How does a binder hold a surface that mixes greasy side chains, exposed backbone and scattered charges? Nonpolar groups need covering, while any polar group that gives up its water needs a new partner. Our example is thioredoxin from Halogranum, and the binder is a nanobody, numbered sequentially along its chain. Every structure here is a prediction, and every verdict on binding is inferred from those structures, with nothing measured.

The target: MTVRLKDFYADWCGPCKTQDPILEELEADYPDVSFEKVDVDDEQEIANQYQVRSLPTLIVENDDGVVDRFVGVTQREDIESALKQAGA

The starting nanobody: EVQLVESGGGLVQAGGSLRLSCAASGFPDGKLYDYWYRQAPGKEREWVAAITDKDLTVYADSVKGRFTISRDNSKNTVYLQMNSLKPEDTAVYYCNVNDFIGPLAQKEYWGQGTQVTVSS

The nanobody's three CDR loops and some framework residues meet a site built largely from target loops and a neighbouring strand. Each variant is made from the best design so far, the parent, and compared with it. Substitutions are always in the binder.

Is Gly102Lys a favourable change for binding? No, it is predicted to be unfavourable. Gly102, in CDR3, makes no steady contact with the target, yet with lysine the nanobody has no reliable placement. Lost contacts cannot explain this, though the loop may depend on glycine's flexibility.

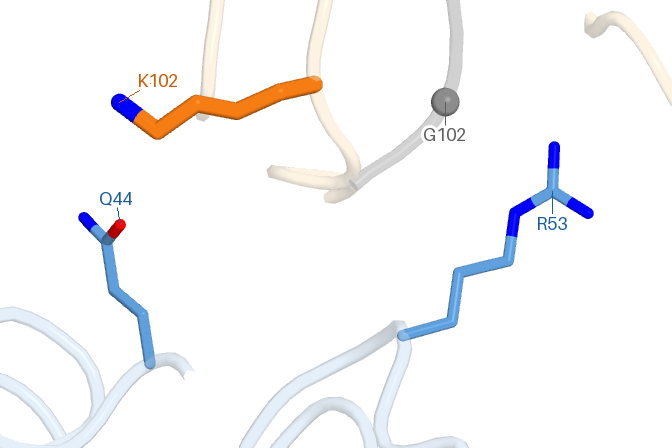
Gly102Lys laid onto the parent's pose near target Gln44 and Arg53, with the old side chain gray, the new one orange and target residues blue. Only one of the repeated predictions is pictured each time, with dashes for its possible hydrogen bonds; the description keeps to bonds found in a majority of the models.

How does Asp53Ser/Gly102Pro fare against the parent? It fares worse in the prediction, and its pose is uncertain. In the parent, Asp53 of CDR2 rests against the target's Val71 and hydrogen bonds to its backbone. Serine may not reproduce that fit, and proline restricts CDR3, so either could be responsible.

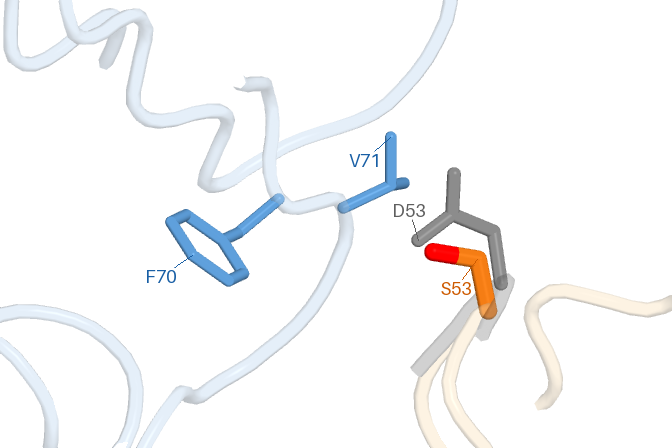
Asp53Ser with target Phe70 and Val71.

How would binding shift with Asn98Glu/Pro103Asp? It would likely weaken a great deal, as no convincing complex emerges. Asn98 in CDR3 lies against the target's Trp12 and Leu55 and hydrogen bonds with its Ser54 and the Leu55 backbone. Glutamate is longer, charged and unable to donate a side-chain hydrogen bond. Pro103 has no steady contact, but its replacement may contribute too.

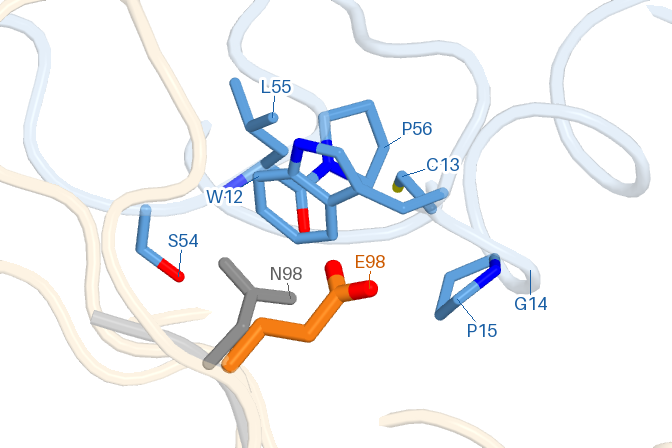
Asn98Glu laid onto the parent's pose among target Trp12, Pro15, Ser54 and Leu55.

What is the call on Tyr33Met/Gly102Asp: keep, cut or indifferent? Cut; predicted binding worsens. Tyr33 in CDR1 touches the target's Ser54 and Val71, and the model cannot place the variant with confidence. Since Gly102 is replaced again, we learn little about methionine itself.

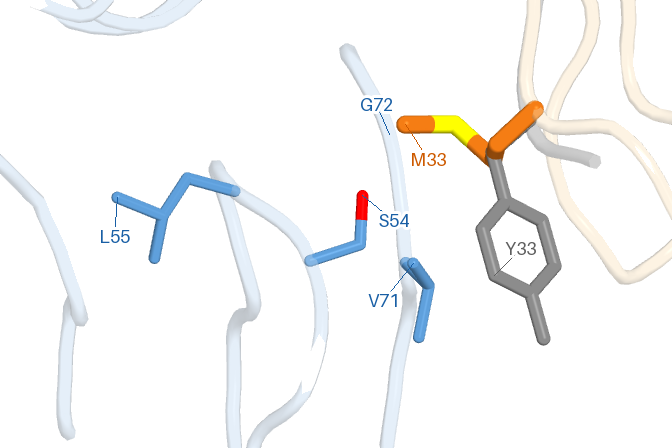
Tyr33Met with target Ser54, Leu55, Val71 and Gly72.

What does Ile101Val/Glu108Asp do to binding? Nothing notable; computed binding holds steady. Both CDR3 residues shorten by a carbon and keep their character. Valine leans on the target's Arg53 as isoleucine does, and aspartate rests on its Trp12, where glutamate only grazes Trp12 and Gly14. With no gain, the parent stays.

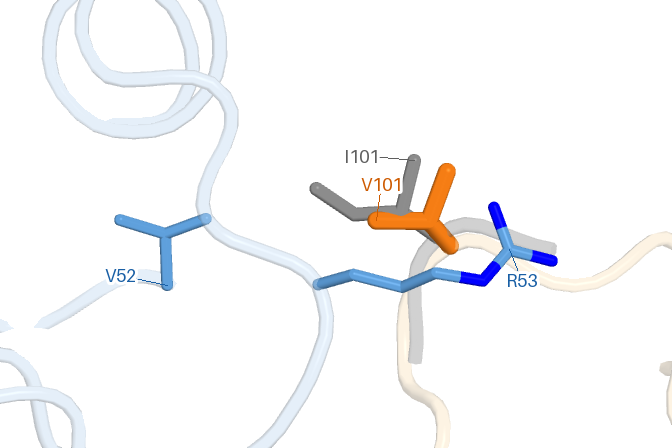
Ile101Val beside target Val52 and Arg53.

Is Asp53Glu a gain-of-affinity substitution? No, it reduces predicted affinity and leaves the pose in doubt. The charge is unchanged, which points to geometry. Hydrogen bonds to backbone demand close alignment, and an extra methylene may spoil the fit that aspartate has with the target's Val71.

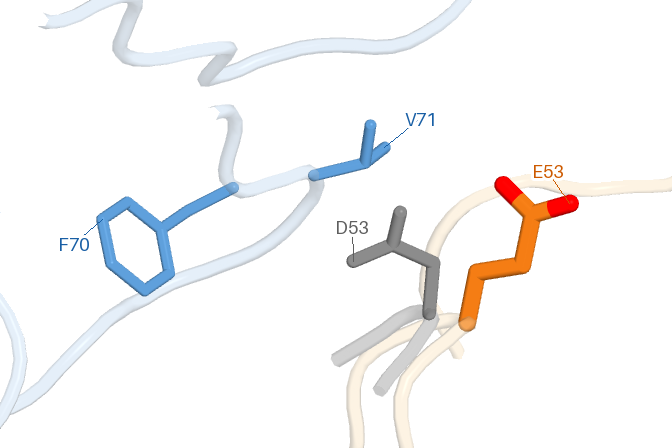
Asp53Glu laid onto the parent's pose beside target Phe70 and Val71.

Does Asp29Tyr/Asp53Phe favour binding? No, the prediction is strongly unfavourable, with no dependable pose. Asp29 in CDR1 forms a salt bridge with the target's Arg53, which tyrosine cannot do. Phenylalanine puts a nonpolar ring where Asp53 meets the backbone of the target's Val71. Both are plausible costs, and we cannot separate them.

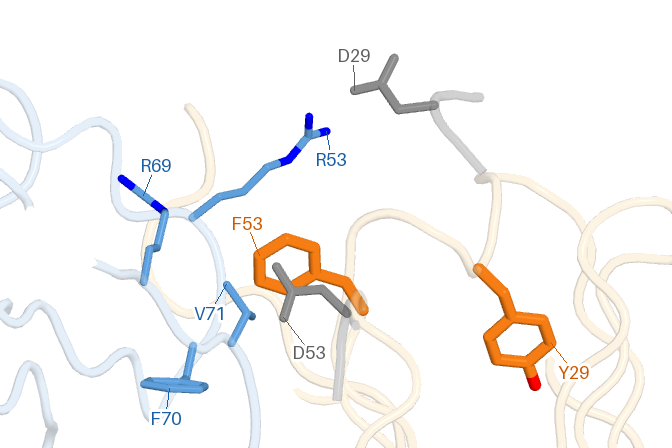
Asp29Tyr/Asp53Phe laid onto the parent's pose with target Arg53, Arg69, Phe70 and Val71.

How does Tyr35Gly/Leu56Asn compare with the parent? It is predicted to fare worse, and its placement is unclear. Tyr35 in CDR1 covers the target's Pro15, Gly72 and Val73 and hydrogen bonds to its Leu55 backbone. Leu56 in CDR2 lies against the target's Phe70 and Asp78. Removing the ring and making the leucine polar probably sacrifices nonpolar contact in both places.

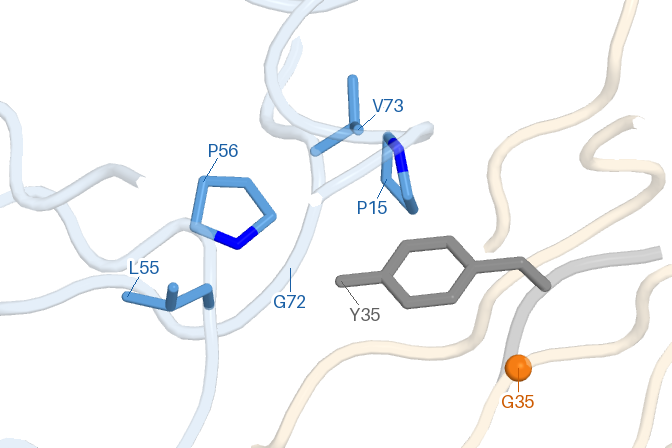
Tyr35Gly with target Pro15, Leu55, Pro56, Gly72 and Val73.

Which way would binding move with Tyr33Leu/Phe100Gly? It would likely weaken, and no trustworthy pose appears. Phe100 in CDR3 nestles among the target's Trp12, Val40 and the stretch from Val52 to Leu55, and glycine has no side chain to fill that space. That is a plausible cause, but leucine also alters the contact with the target's Ser54 and Val71.

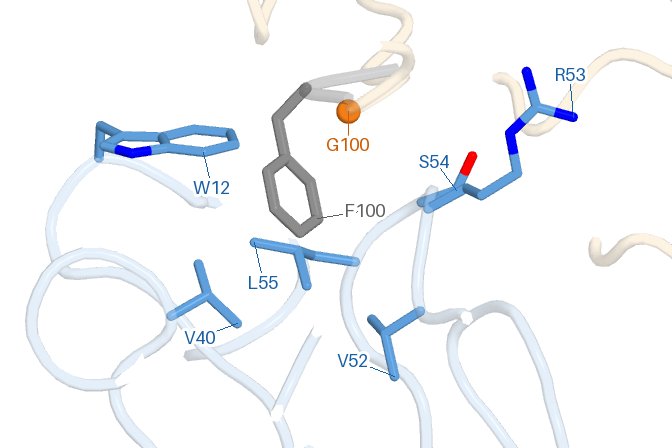
Phe100Gly among target Trp12, Val40 and Val52 through Leu55.

Do we keep Asp99Glu, cut it, or shrug? Cut; modelled binding worsens sharply, and the complex becomes uncertain. Asp99 in CDR3 sits against the target's Arg53 in a salt bridge. Glutamate offers the same charge, so the bridge or the loop's shape seems to need the shorter reach.

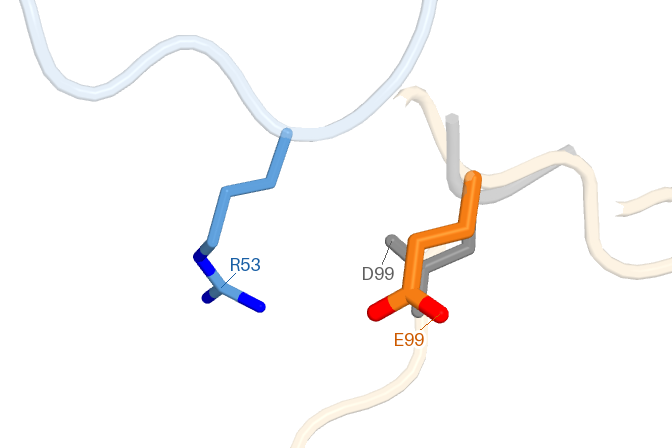
Asp99Glu beside target Arg53.

What does Tyr35Phe/Phe100Ser do to binding? It greatly weakens it in the prediction, leaving no settled pose. Phenylalanine lacks the hydroxyl with which Tyr35 presumably reaches the target's Leu55 backbone. Serine is small and polar where Phe100 meets the target's Trp12 and Val40. The blame could lie with either or both.

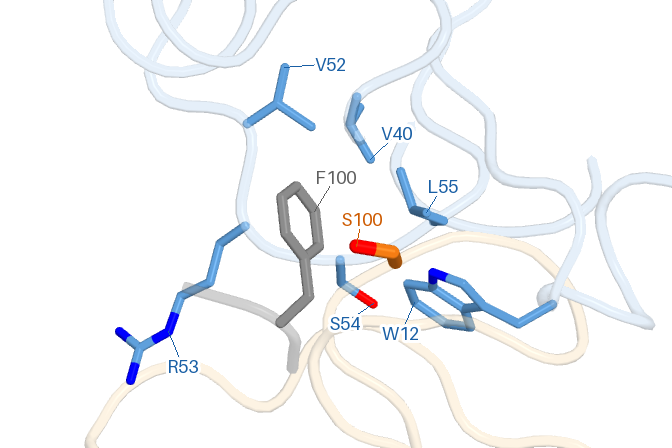
Phe100Ser laid onto the parent's pose among target Trp12, Val40 and Val52 through Leu55.

Does Tyr33Ser gain affinity? Yes, predicted affinity improves greatly, and this variant becomes the parent. Serine still touches the target's Val71 but no longer its Ser54, and binder Tyr35 loses contact with target Gly72. In exchange, binder Pro28 and Asp29 gain backbone hydrogen bonds with the target's Arg53, and Pro28 also settles against it. Removing the bulky ring apparently lets CDR1 seat better, which the larger methionine and leucine may not allow.

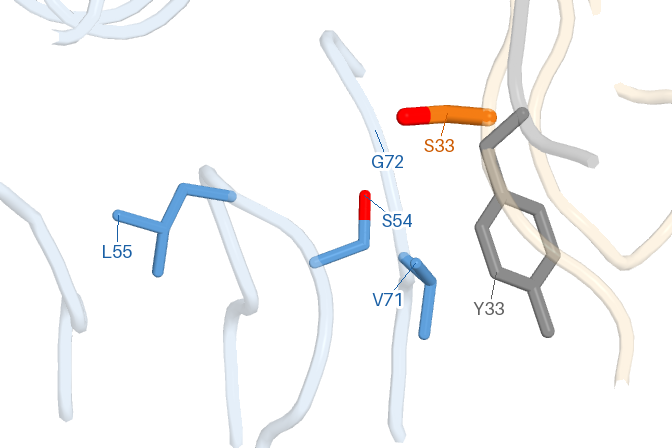
Tyr33Ser with target Ser54, Leu55, Val71 and Gly72.

Is Asn98Asp favourable for binding? No, it is predicted to be very unfavourable, and the pose is no longer secure. The shape hardly changes, but an amide that can donate hydrogen bonds becomes a carboxylate that only accepts them. The spot beside the target's Ser54 and Leu55 probably suits a neutral donor, which would fit the glutamate result too.

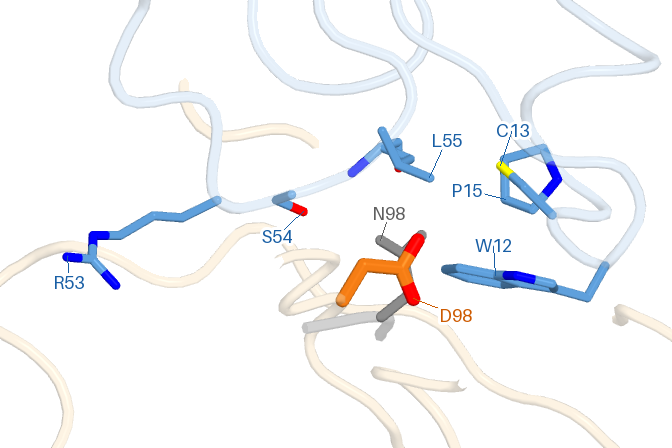
Asn98Asp among target Trp12, Pro15, Arg53, Ser54 and Leu55.

How does Leu56Arg fare against the parent? Far worse, by the prediction. Arginine keeps touching the target's Asp78 and adds a salt bridge to it, but gives up leucine's contact with target Phe70. Over in CDR1, Pro28 and Asp29 lose their backbone hydrogen bonds with target Arg53. An exposed salt bridge competes with water, and this one seems not to repay those losses.

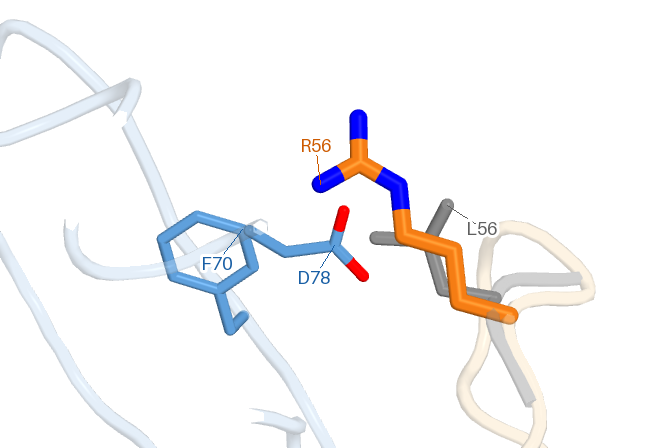
Leu56Arg with target Phe70 and Asp78.

How would binding respond to Asn98Tyr? It would likely weaken. Tyrosine keeps the contact with the target's Trp12 and the backbone hydrogen bond with its Ser54, and it reaches target Cys13, Pro15 and the Gly14 backbone. However, the other bond to Ser54 and the hold on Leu55 disappear. Binder Tyr35 also loses a hydrogen bond to the target's Val73 backbone, and binder Glu108 leaves Trp12, suggesting that the ring disturbs its neighbours.

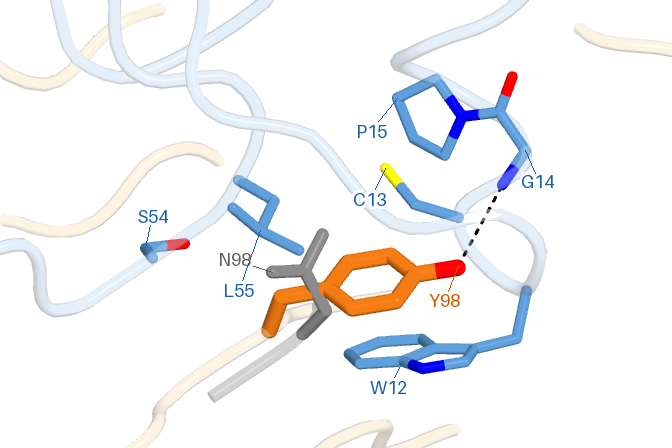
Asn98Tyr among target Trp12 through Pro15, Ser54 and Leu55.

Keep, cut or indifferent for Glu108Lys? Cut; predicted binding falls steeply, with no credible placement. In this parent Glu108 rests on the target's Trp12, a contact that hardly explains so large an effect. Since aspartate is tolerated in the earlier pair, the reversal of charge is a reasonable suspect.

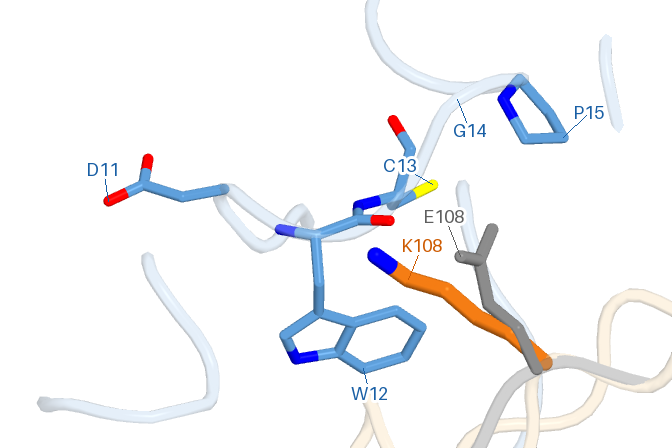
Glu108Lys laid onto the parent's pose beside target Asp11 through Pro15.

What does Phe100Met/Ile101Leu do to binding? It strengthens predicted binding, and both substitutions are kept. Methionine retains contact with the target's Val40 and Arg53, including the backbone-to-backbone hydrogen bond with Arg53, but lets go of its Trp12, Val52 and Leu55. Leucine lies against Arg53 as isoleucine does. Binder Ser33 gains a hydrogen bond to target Ser54, while Pro28 no longer presses on Arg53. Flexible nonpolar side chains may let the loops settle, but the contacts do not clearly explain the gain, and neither substitution can claim it alone.

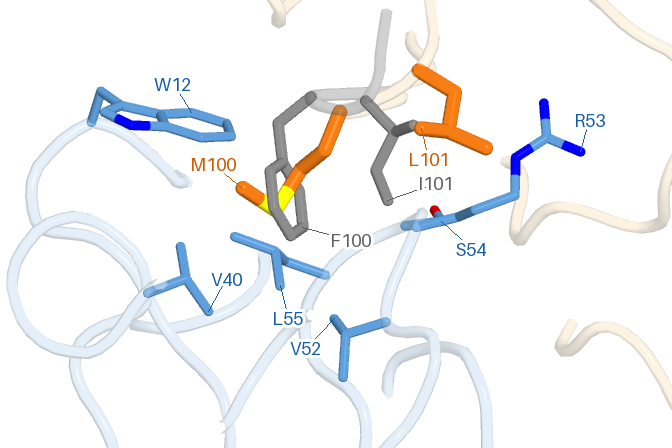
Phe100Met/Ile101Leu with target Trp12, Val40 and Val52 through Leu55.

The best design overall therefore carries Tyr33Ser/Phe100Met/Ile101Leu. It is predicted to bind far better than the starting nanobody, with a confidently modelled interface.

Its sequence: EVQLVESGGGLVQAGGSLRLSCAASGFPDGKLSDYWYRQAPGKEREWVAAITDKDLTVYADSVKGRFTISRDNSKNTVYLQMNSLKPEDTAVYYCNVNDMLGPLAQKEYWGQGTQVTVSS

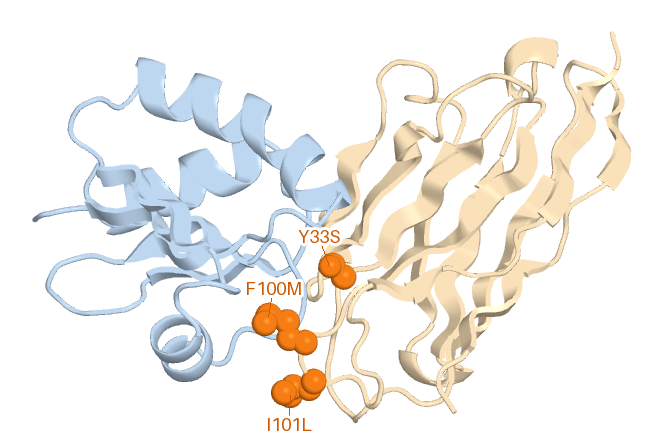
The whole final complex, with the target pale blue, the binder pale orange and side chains that differ from the start as orange spheres.

So what does this target want? The predictions favour a binder that surrounds the target's Arg53, using the backbone of Pro28 and Asp29, a short acid at 99, and nonpolar side chains of some size at 100 and 101. They favour a small serine at binder position 33 and a neutral asparagine at 98, both next to the target's Ser54. Along the target's strand, they favour Asp53 against the Val71 backbone and Leu56 on Phe70, while binder Lys54 pairs with target Asp68. Binder Tyr35 covers the target's Pro15 and bonds to nearby backbone, though it is never tested alone. Near the target's Trp12, the preferred designs keep an acid at 108 and pair Lys107 with target Asp41.

The predictions argue against lengthening the aspartates at binder positions 53 and 99, placing an acid or a large ring at 98, putting lysine at 108, or trading Leu56 for a salt bridge. Less certainly, they discourage replacing Gly102 or leaving only a tiny side chain at 100.